# A nanobody against the strand surface of ApaG

The surface we are looking at belongs to ApaG, a bacterial Co2+/Mg2+ efflux protein. It is built mostly from strands, where hydrophobic and polar side chains lie side by side, with a short helical stretch and several loops around them. Our binder is a nanobody, numbered sequentially along its chain. All the structures and binding changes here are computed, and no measurement has confirmed them.

Target sequence: MTPEGAKAPFSRTTHDITVSVRPLYLETESNLFSRKFVFAYFIRIENRGDRTVQLLRRHWLITHDTGKVEEVEGEGVIGKQPFISPGQFHEYNSFCILESMEGFMEGTYTMQRSGGERFEVEIPRFFLKAMSN

Starting nanobody: QWQLVESGGGLVQAGGSLRLSCTASGRTSGWYANGWYRQTAGNEREWVAFIWPRDTTLYADSVKGRFTISRDNAKNTVYLQMNSLKPEDTAVYYCARWVVRDSKVGFEIYWGQGTPVTVSS

Predicted starting complex, target first:
């Protein structure tokens, strides 16, 4: 039985690919006076479809509490462009630094099927809040 | 310009210990974090442990209580103390450094060459 009140990860499914994200505030690494708020985030990408996909690129939008938006785009994740077979998943973690105590991240992955077809998979918006756990 | 060099891998029997080291050949400017990953044949690299600039640490569930990441900034070195080793810990261990160079959230990842660890039963 799942405990009530337990935090569920942020999740979204696009084209049978499920992306789940769990953020974690790193209080010790953060500095209120310099306004550096450090968050780790853990991502799981699960292929619920019937064809192997390859993660080619990532595109992130990071929105600070001030309304400032930063964009990060590049090839792969953690130096790799993983192939994810049907029923399998890829997990990785990363971090970001906000200039405000709150904000959110969202974005897309560009995926490719073995026929060369490219498509975008949504990364669900997840909120980042600087608070003790 | 600078490189990460791992050492300390080898053959050890189950229940034994090893200490891996990862030394950067030069200083990294800016904010950075360090980590260890491992890879078995035919699989993607999996993370093992991270250490952030103010010594926050995080471990994969499979190694919690057995592995300890630490660092010595004066020596520009990160360590992975591996205790109570199991055959399933057999892998090539890679260190990594994650570098943020400006106000953007983006980072660069630098990898070492890897150090093999074999745990015999």

At the outset, CDR2 meets the target's helical Glu29, CDR1 and CDR3 share target Phe95, and CDR3 and the framework cover target Ile78. We compare each candidate with the baseline, meaning the best design so far.

## CDR3 on the strands, CDR2 at the helix

Looking at D55G+V100Q+V105N, the predicted binding verdict is strongly favorable. In CDR3, Val105 simply rests against target Ile62. Asn105 keeps that contact, reaches target Cys96, and hydrogen-bonds to target Glu70 and the backbone of Ile97. Gln100 gives up valine's contact with target Phe95, while Gly55 in CDR2 retains the backbone bond to target Glu29. The new polar network is a plausible cause, although the mutations arrive together. All three enter the baseline.

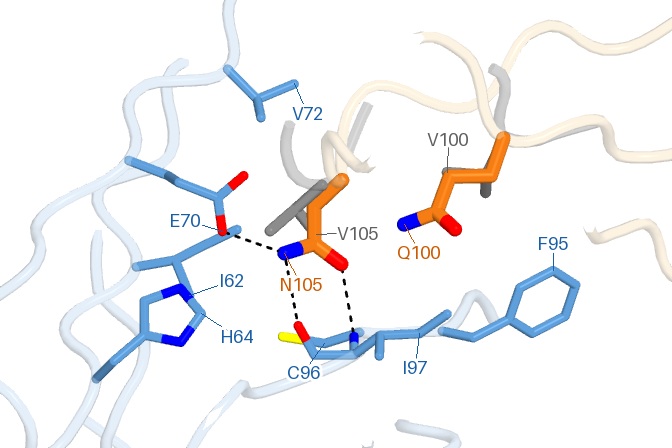
V105N and V100Q near target Ile62, Glu70, Phe95 and Ile97, with old side chains gray, new ones orange and target residues blue. Only one of the repeated predictions is pictured each time, with dashes for its possible hydrogen bonds; the description keeps to bonds found in a majority of the models.

Once W52M is made, the modelled interaction is strengthened. This CDR2 position lies against target Leu26, Glu29 and Phe95 with either side chain, but binder Leu58 now reaches target Leu26, and binder Trp47 reaches target Met1. Perhaps the flexible methionine lets its neighbors settle closer. We carry it forward.

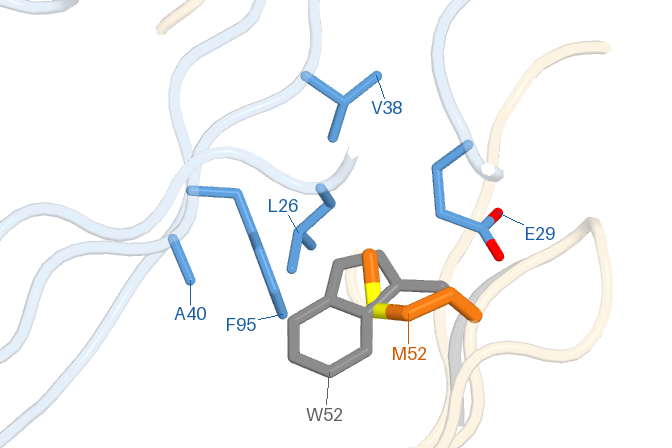
W52M among target Leu26, Glu29 and Phe95.

We evaluate N105T, and the predicted call is strongly unfavorable. Threonine still touches target Ile62 and Cys96 and hydrogen-bonds to Glu70, but the backbone-mediated bonds with target Glu70 and Ile97 disappear. Asparagine's longer amide apparently spans a gap that threonine cannot, so Asn105 stays.

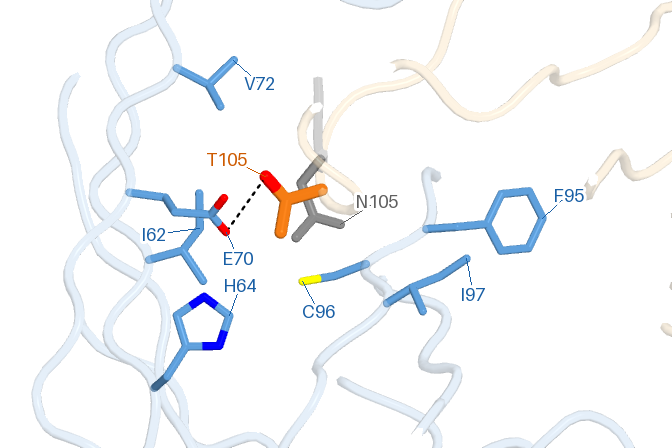
N105T beside target Ile62, Glu70, Cys96 and Ile97.

On this prediction, R54Q+N105R+F107L would make binding weaker. Arg105 loses the asparagine network and only grazes target Val72. Nearby in CDR3, Leu107 holds target Phe95 but no longer reaches Ile97, and Gln54 in CDR2 lets go of target Ser30 and Asn31. This candidate alone cannot apportion the cost.

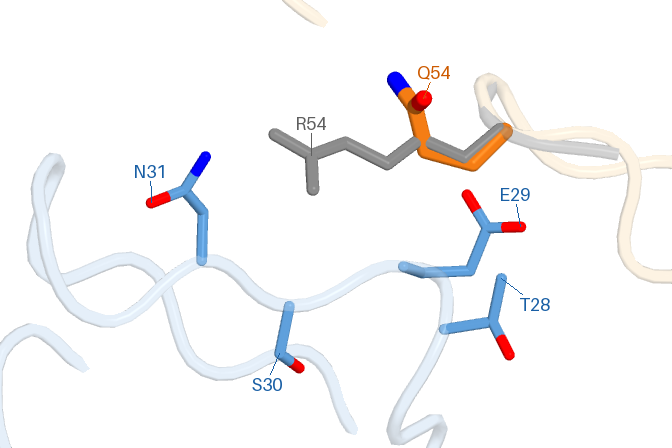
R54Q alongside target Thr28, Glu29, Ser30 and Asn31.

For L58Y, the computed verdict is unfavorable. Tyrosine at this CDR2 position meets the same target residues as leucine, Leu24 and Leu26. Elsewhere some contacts form, while framework Glu44 leaves target Pro82 and His90, and framework Trp47 leaves target Met1. The larger ring may shift how the nanobody sits. We keep leucine.

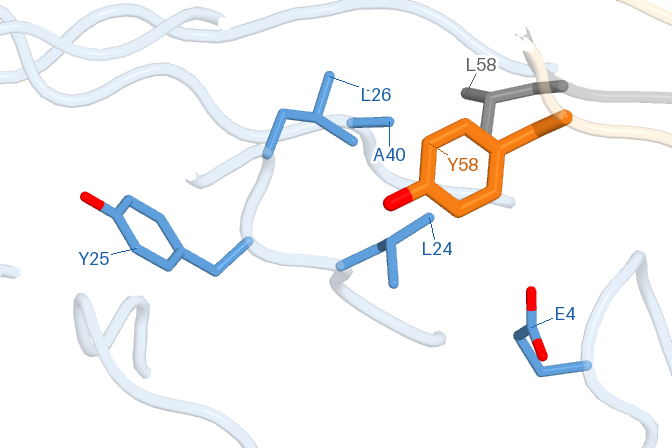
L58Y next to target Leu24 and Leu26.

With Q100D+S103R+G106H in CDR3, the predicted interaction is undermined. His106 leans more fully on target Val72 than glycine does, Asp100 remains marginal, and position 103 has no lasting partner either way. Meanwhile, binder Asn105 loses its backbone bond to target Glu70, and some framework contacts go. Replacing a flexible glycine could distort the loop, but that mutation is not isolated. The baseline stands.

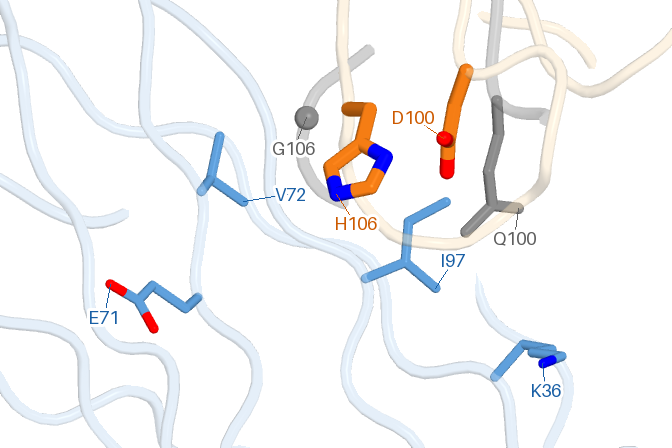
G106H and Q100D with target Lys36, Val72 and Ile97.

Evaluated alone, R54Q gets a neutral prediction. Glutamine drops the contacts with target Ser30 and Asn31, yet still lies against Thr28 and keeps the backbone bond to Glu29. This suggests that the earlier loss with R54Q+N105R+F107L comes from CDR3. Arg54 stays.

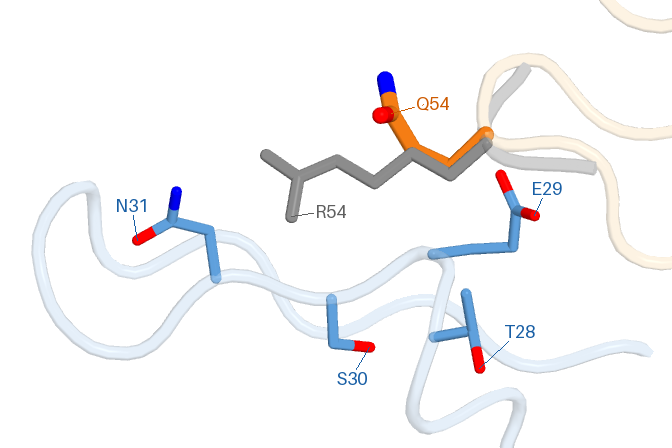
R54Q beside the target stretch from Thr28 to Asn31.

## Around target Asn93 and Phe95

W31I is predicted to make binding weaker. In CDR1, Trp31 covers target Phe95 and Ile97, whereas isoleucine finds no stable contact. Binder Tyr32 moves onto that patch, but binder Asn105 loses part of its hold on target Glu70. The broad indole seems hard to replace, and we retain it.

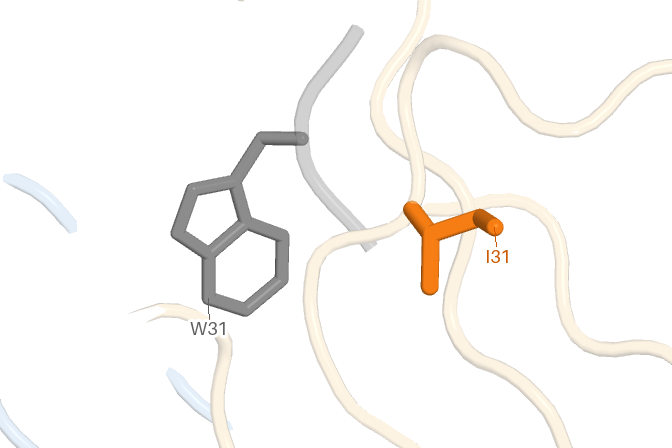
W31I, with the old binder laid onto the new pose and no target residue near enough to draw.

Looking at F50L, the predicted verdict is neutral. Phe50 in CDR2 touches target Asn93 and Phe95, while leucine keeps only Phe95. The aromatic ring therefore appears dispensable here, though the baseline does not change.

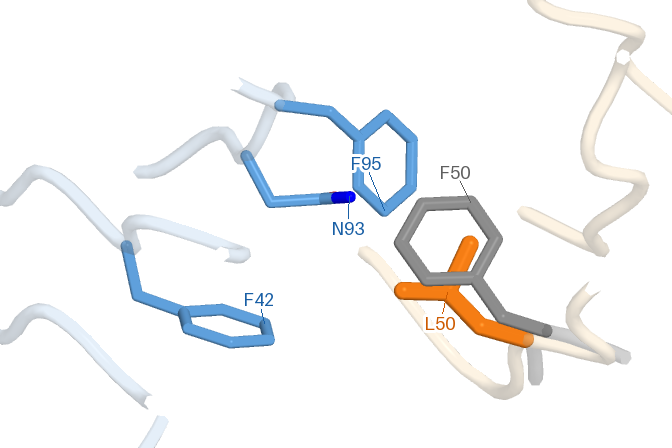
F50L near target Phe42, Asn93 and Phe95.

Once F50D+N105D+F107L is made, the modelled interaction is severely undermined. Asp50 gains a hydrogen bond to target Asn93, but Asp105 trades its network for a negative charge beside target Glu70. Leu107 again falls short of target Ile97. Charge repulsion is a likely contributor, and none of these mutations is kept.

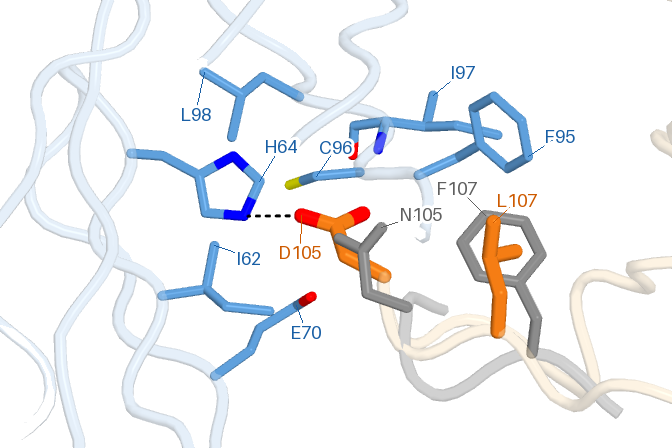
N105D and F107L facing target Glu70, Phe95 and Ile97.

We evaluate F50N, and the computed call is favorable. Asparagine stays against target Phe95 and turns a simple contact with target Asn93 into a hydrogen bond. The framework also engages further: its Tyr37 and Glu44 bond to the target backbone at Asn93 and Phe83, respectively, and its Trp111 meets target Lys80. Pairing amide with amide seems to suit this spot better than phenylalanine or leucine does. Asn50 joins the baseline.

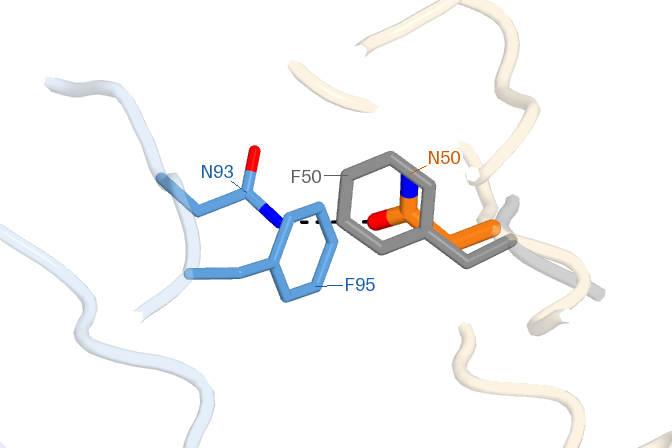
F50N beside target Asn93 and Phe95.

## From target Glu29 across to Ile78

On this prediction, G55K would leave binding about the same. Both residues bond to target Glu29 through the backbone, which probably explains why adding a side chain matters little. Gly55 remains.

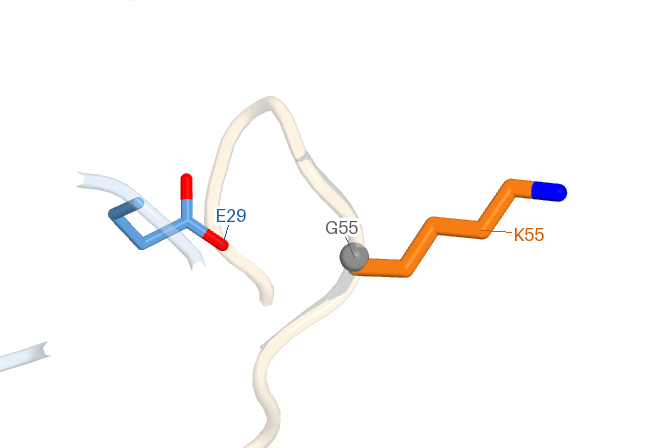
G55K next to target Glu29.

For I109N, the predicted verdict is neutral. This CDR3 position rests on target Ile78 whether it is hydrophobic or polar. Binder Trp47 and Asn50 slip off target Met1 and Phe95, respectively, without evident cost. We stay with isoleucine.

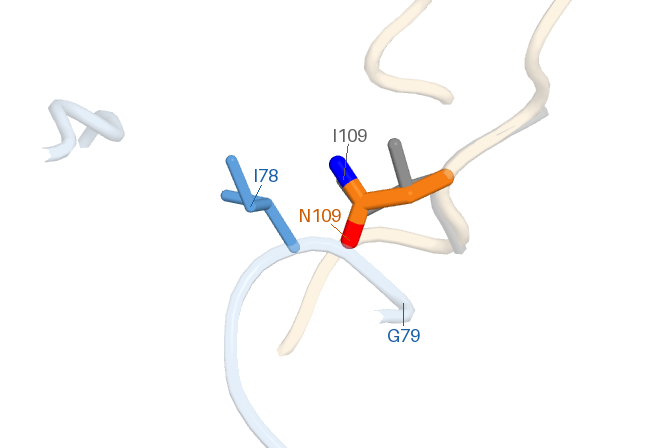
I109N by target Ile78 and Gly79.

With F107R in place, the computed interaction is greatly weakened. Phenylalanine lies across target Phe95 and Ile97, while arginine leaves them and merely brushes target Arg58. Binder Asn105 also loses its backbone bond to target Glu70. A charged side chain appears poorly matched to this hydrophobic patch, so Phe107 stays.

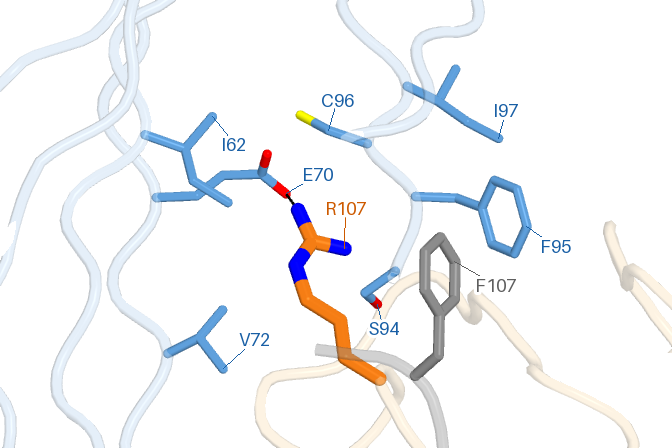
F107R with target Glu70, Phe95 and Ile97.

Evaluating M52Q gives a strongly unfavorable prediction. Glutamine touches the same target residues as methionine, Leu26, Glu29 and Phe95, so its own contacts do not explain the drop. Burying a polar amide may be costly, and the binder's Glu44 and Trp98 lose hydrogen bonds to the target's Phe83 and Ser94. We keep methionine.

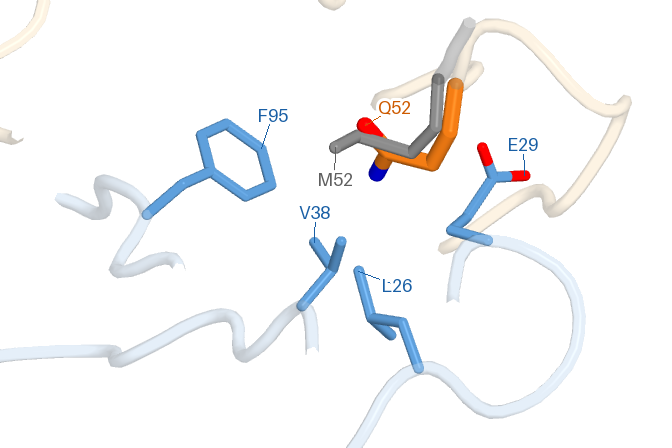
M52Q among target Leu26, Glu29, Val38 and Phe95.

P53E is expected to make binding no different. Proline in CDR2 only skims target Glu29, whereas glutamate adds a backbone bond there and a salt bridge to target Lys36. Lost contacts, including binder Arg54 with target Thr28, may offset those gains. Pro53 remains.

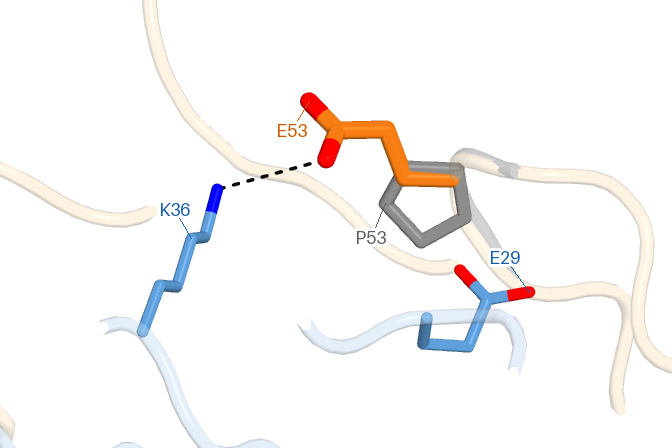
P53E with target Glu29 and Lys36.

## The hydrophobic stretch from target Leu26 to Ile97

Looking at A33F, the modelled verdict is neutral. Alanine in CDR1 already touches target Phe95, as phenylalanine does. With the larger ring, binder Trp31 shifts from target Phe95 toward Lys36 and Val38, and binder Tyr37 loses its bonds to target Asn93. The bulk seems only to redistribute contacts, and we keep alanine.

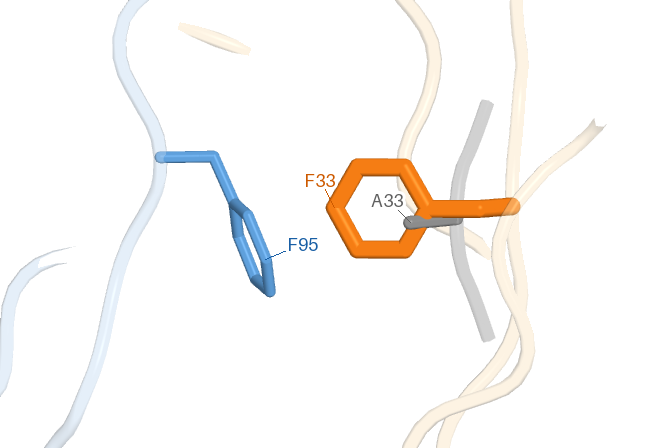
A33F against target Phe95.

Once M52L+L58W+F107W is made, the predicted interaction is undermined. Trp58 extends from target Leu26 onto Ala40, Phe42 and Phe95, and Trp107 adds a bond to the target's Phe95 backbone. However, Leu52 loses target Leu26, and binder Tyr37 loses its bonds to target Asn93. Crowding is possible, but we cannot blame any single mutation. The baseline holds.

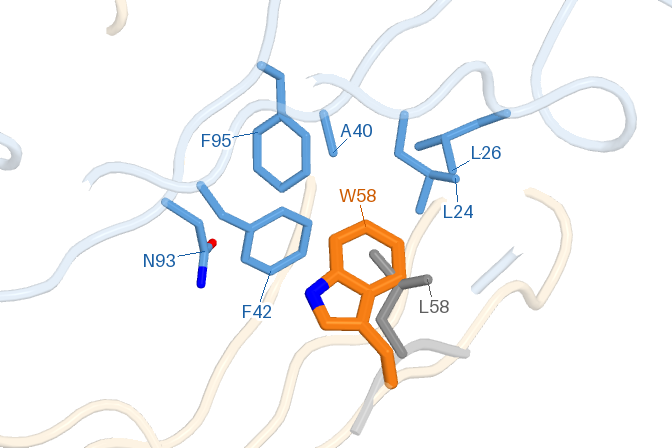
L58W near target Leu26, Ala40, Phe42 and Phe95.

## What this surface asks of a binder

The best design overall carries F50N+W52M+D55G+V100Q+V105N. It is predicted to bind far better than the start, with a confidently modelled interface.

Its sequence: QWQLVESGGGLVQAGGSLRLSCTASGRTSGWYANGWYRQTAGNEREWVANIMPRGTTLYADSVKGRFTISRDNAKNTVYLQMNSLKPEDTAVYYCARWVQRDSKNGFEIYWGQGTPVTVSS

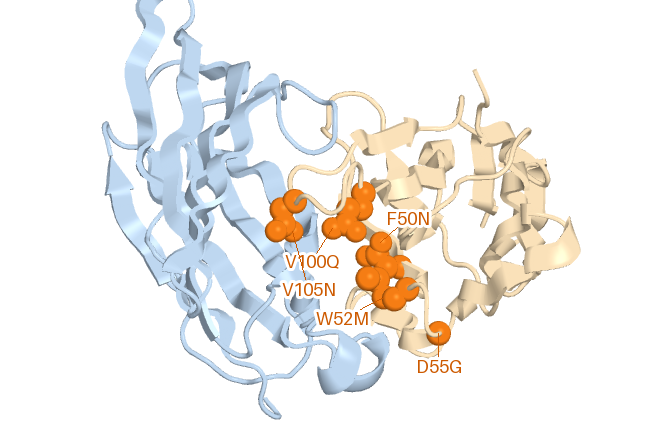
The whole complex, with the target pale blue, the binder pale orange and side chains that differ from the start as orange spheres.

The predictions favor aromatic cover for target Phe95 and Ile97, supplied by binder Trp31 and Phe107, and a flexible, nonpolar Met52 reaching toward target Leu26. They also favor neutral amides at particular spots: binder Asn50 facing target Asn93, and binder Asn105 linking target Glu70 to the Ile97 backbone. CDR2 holds target Glu29 largely through backbone bonds, and binder positions 33, 53, 54, 55 and 109 tolerate the replacements tried.

On the binder, the predictions argue against arginine at 107, glutamine at 52, isoleucine at 31, tyrosine at 58 and threonine at 105. Charge at 105 also looks unpromising, though we see it only in combinations. Extra bulk or an added salt bridge is no guarantee of a predicted gain, so judge each mutation by what its neighbors lose as well as by what it touches.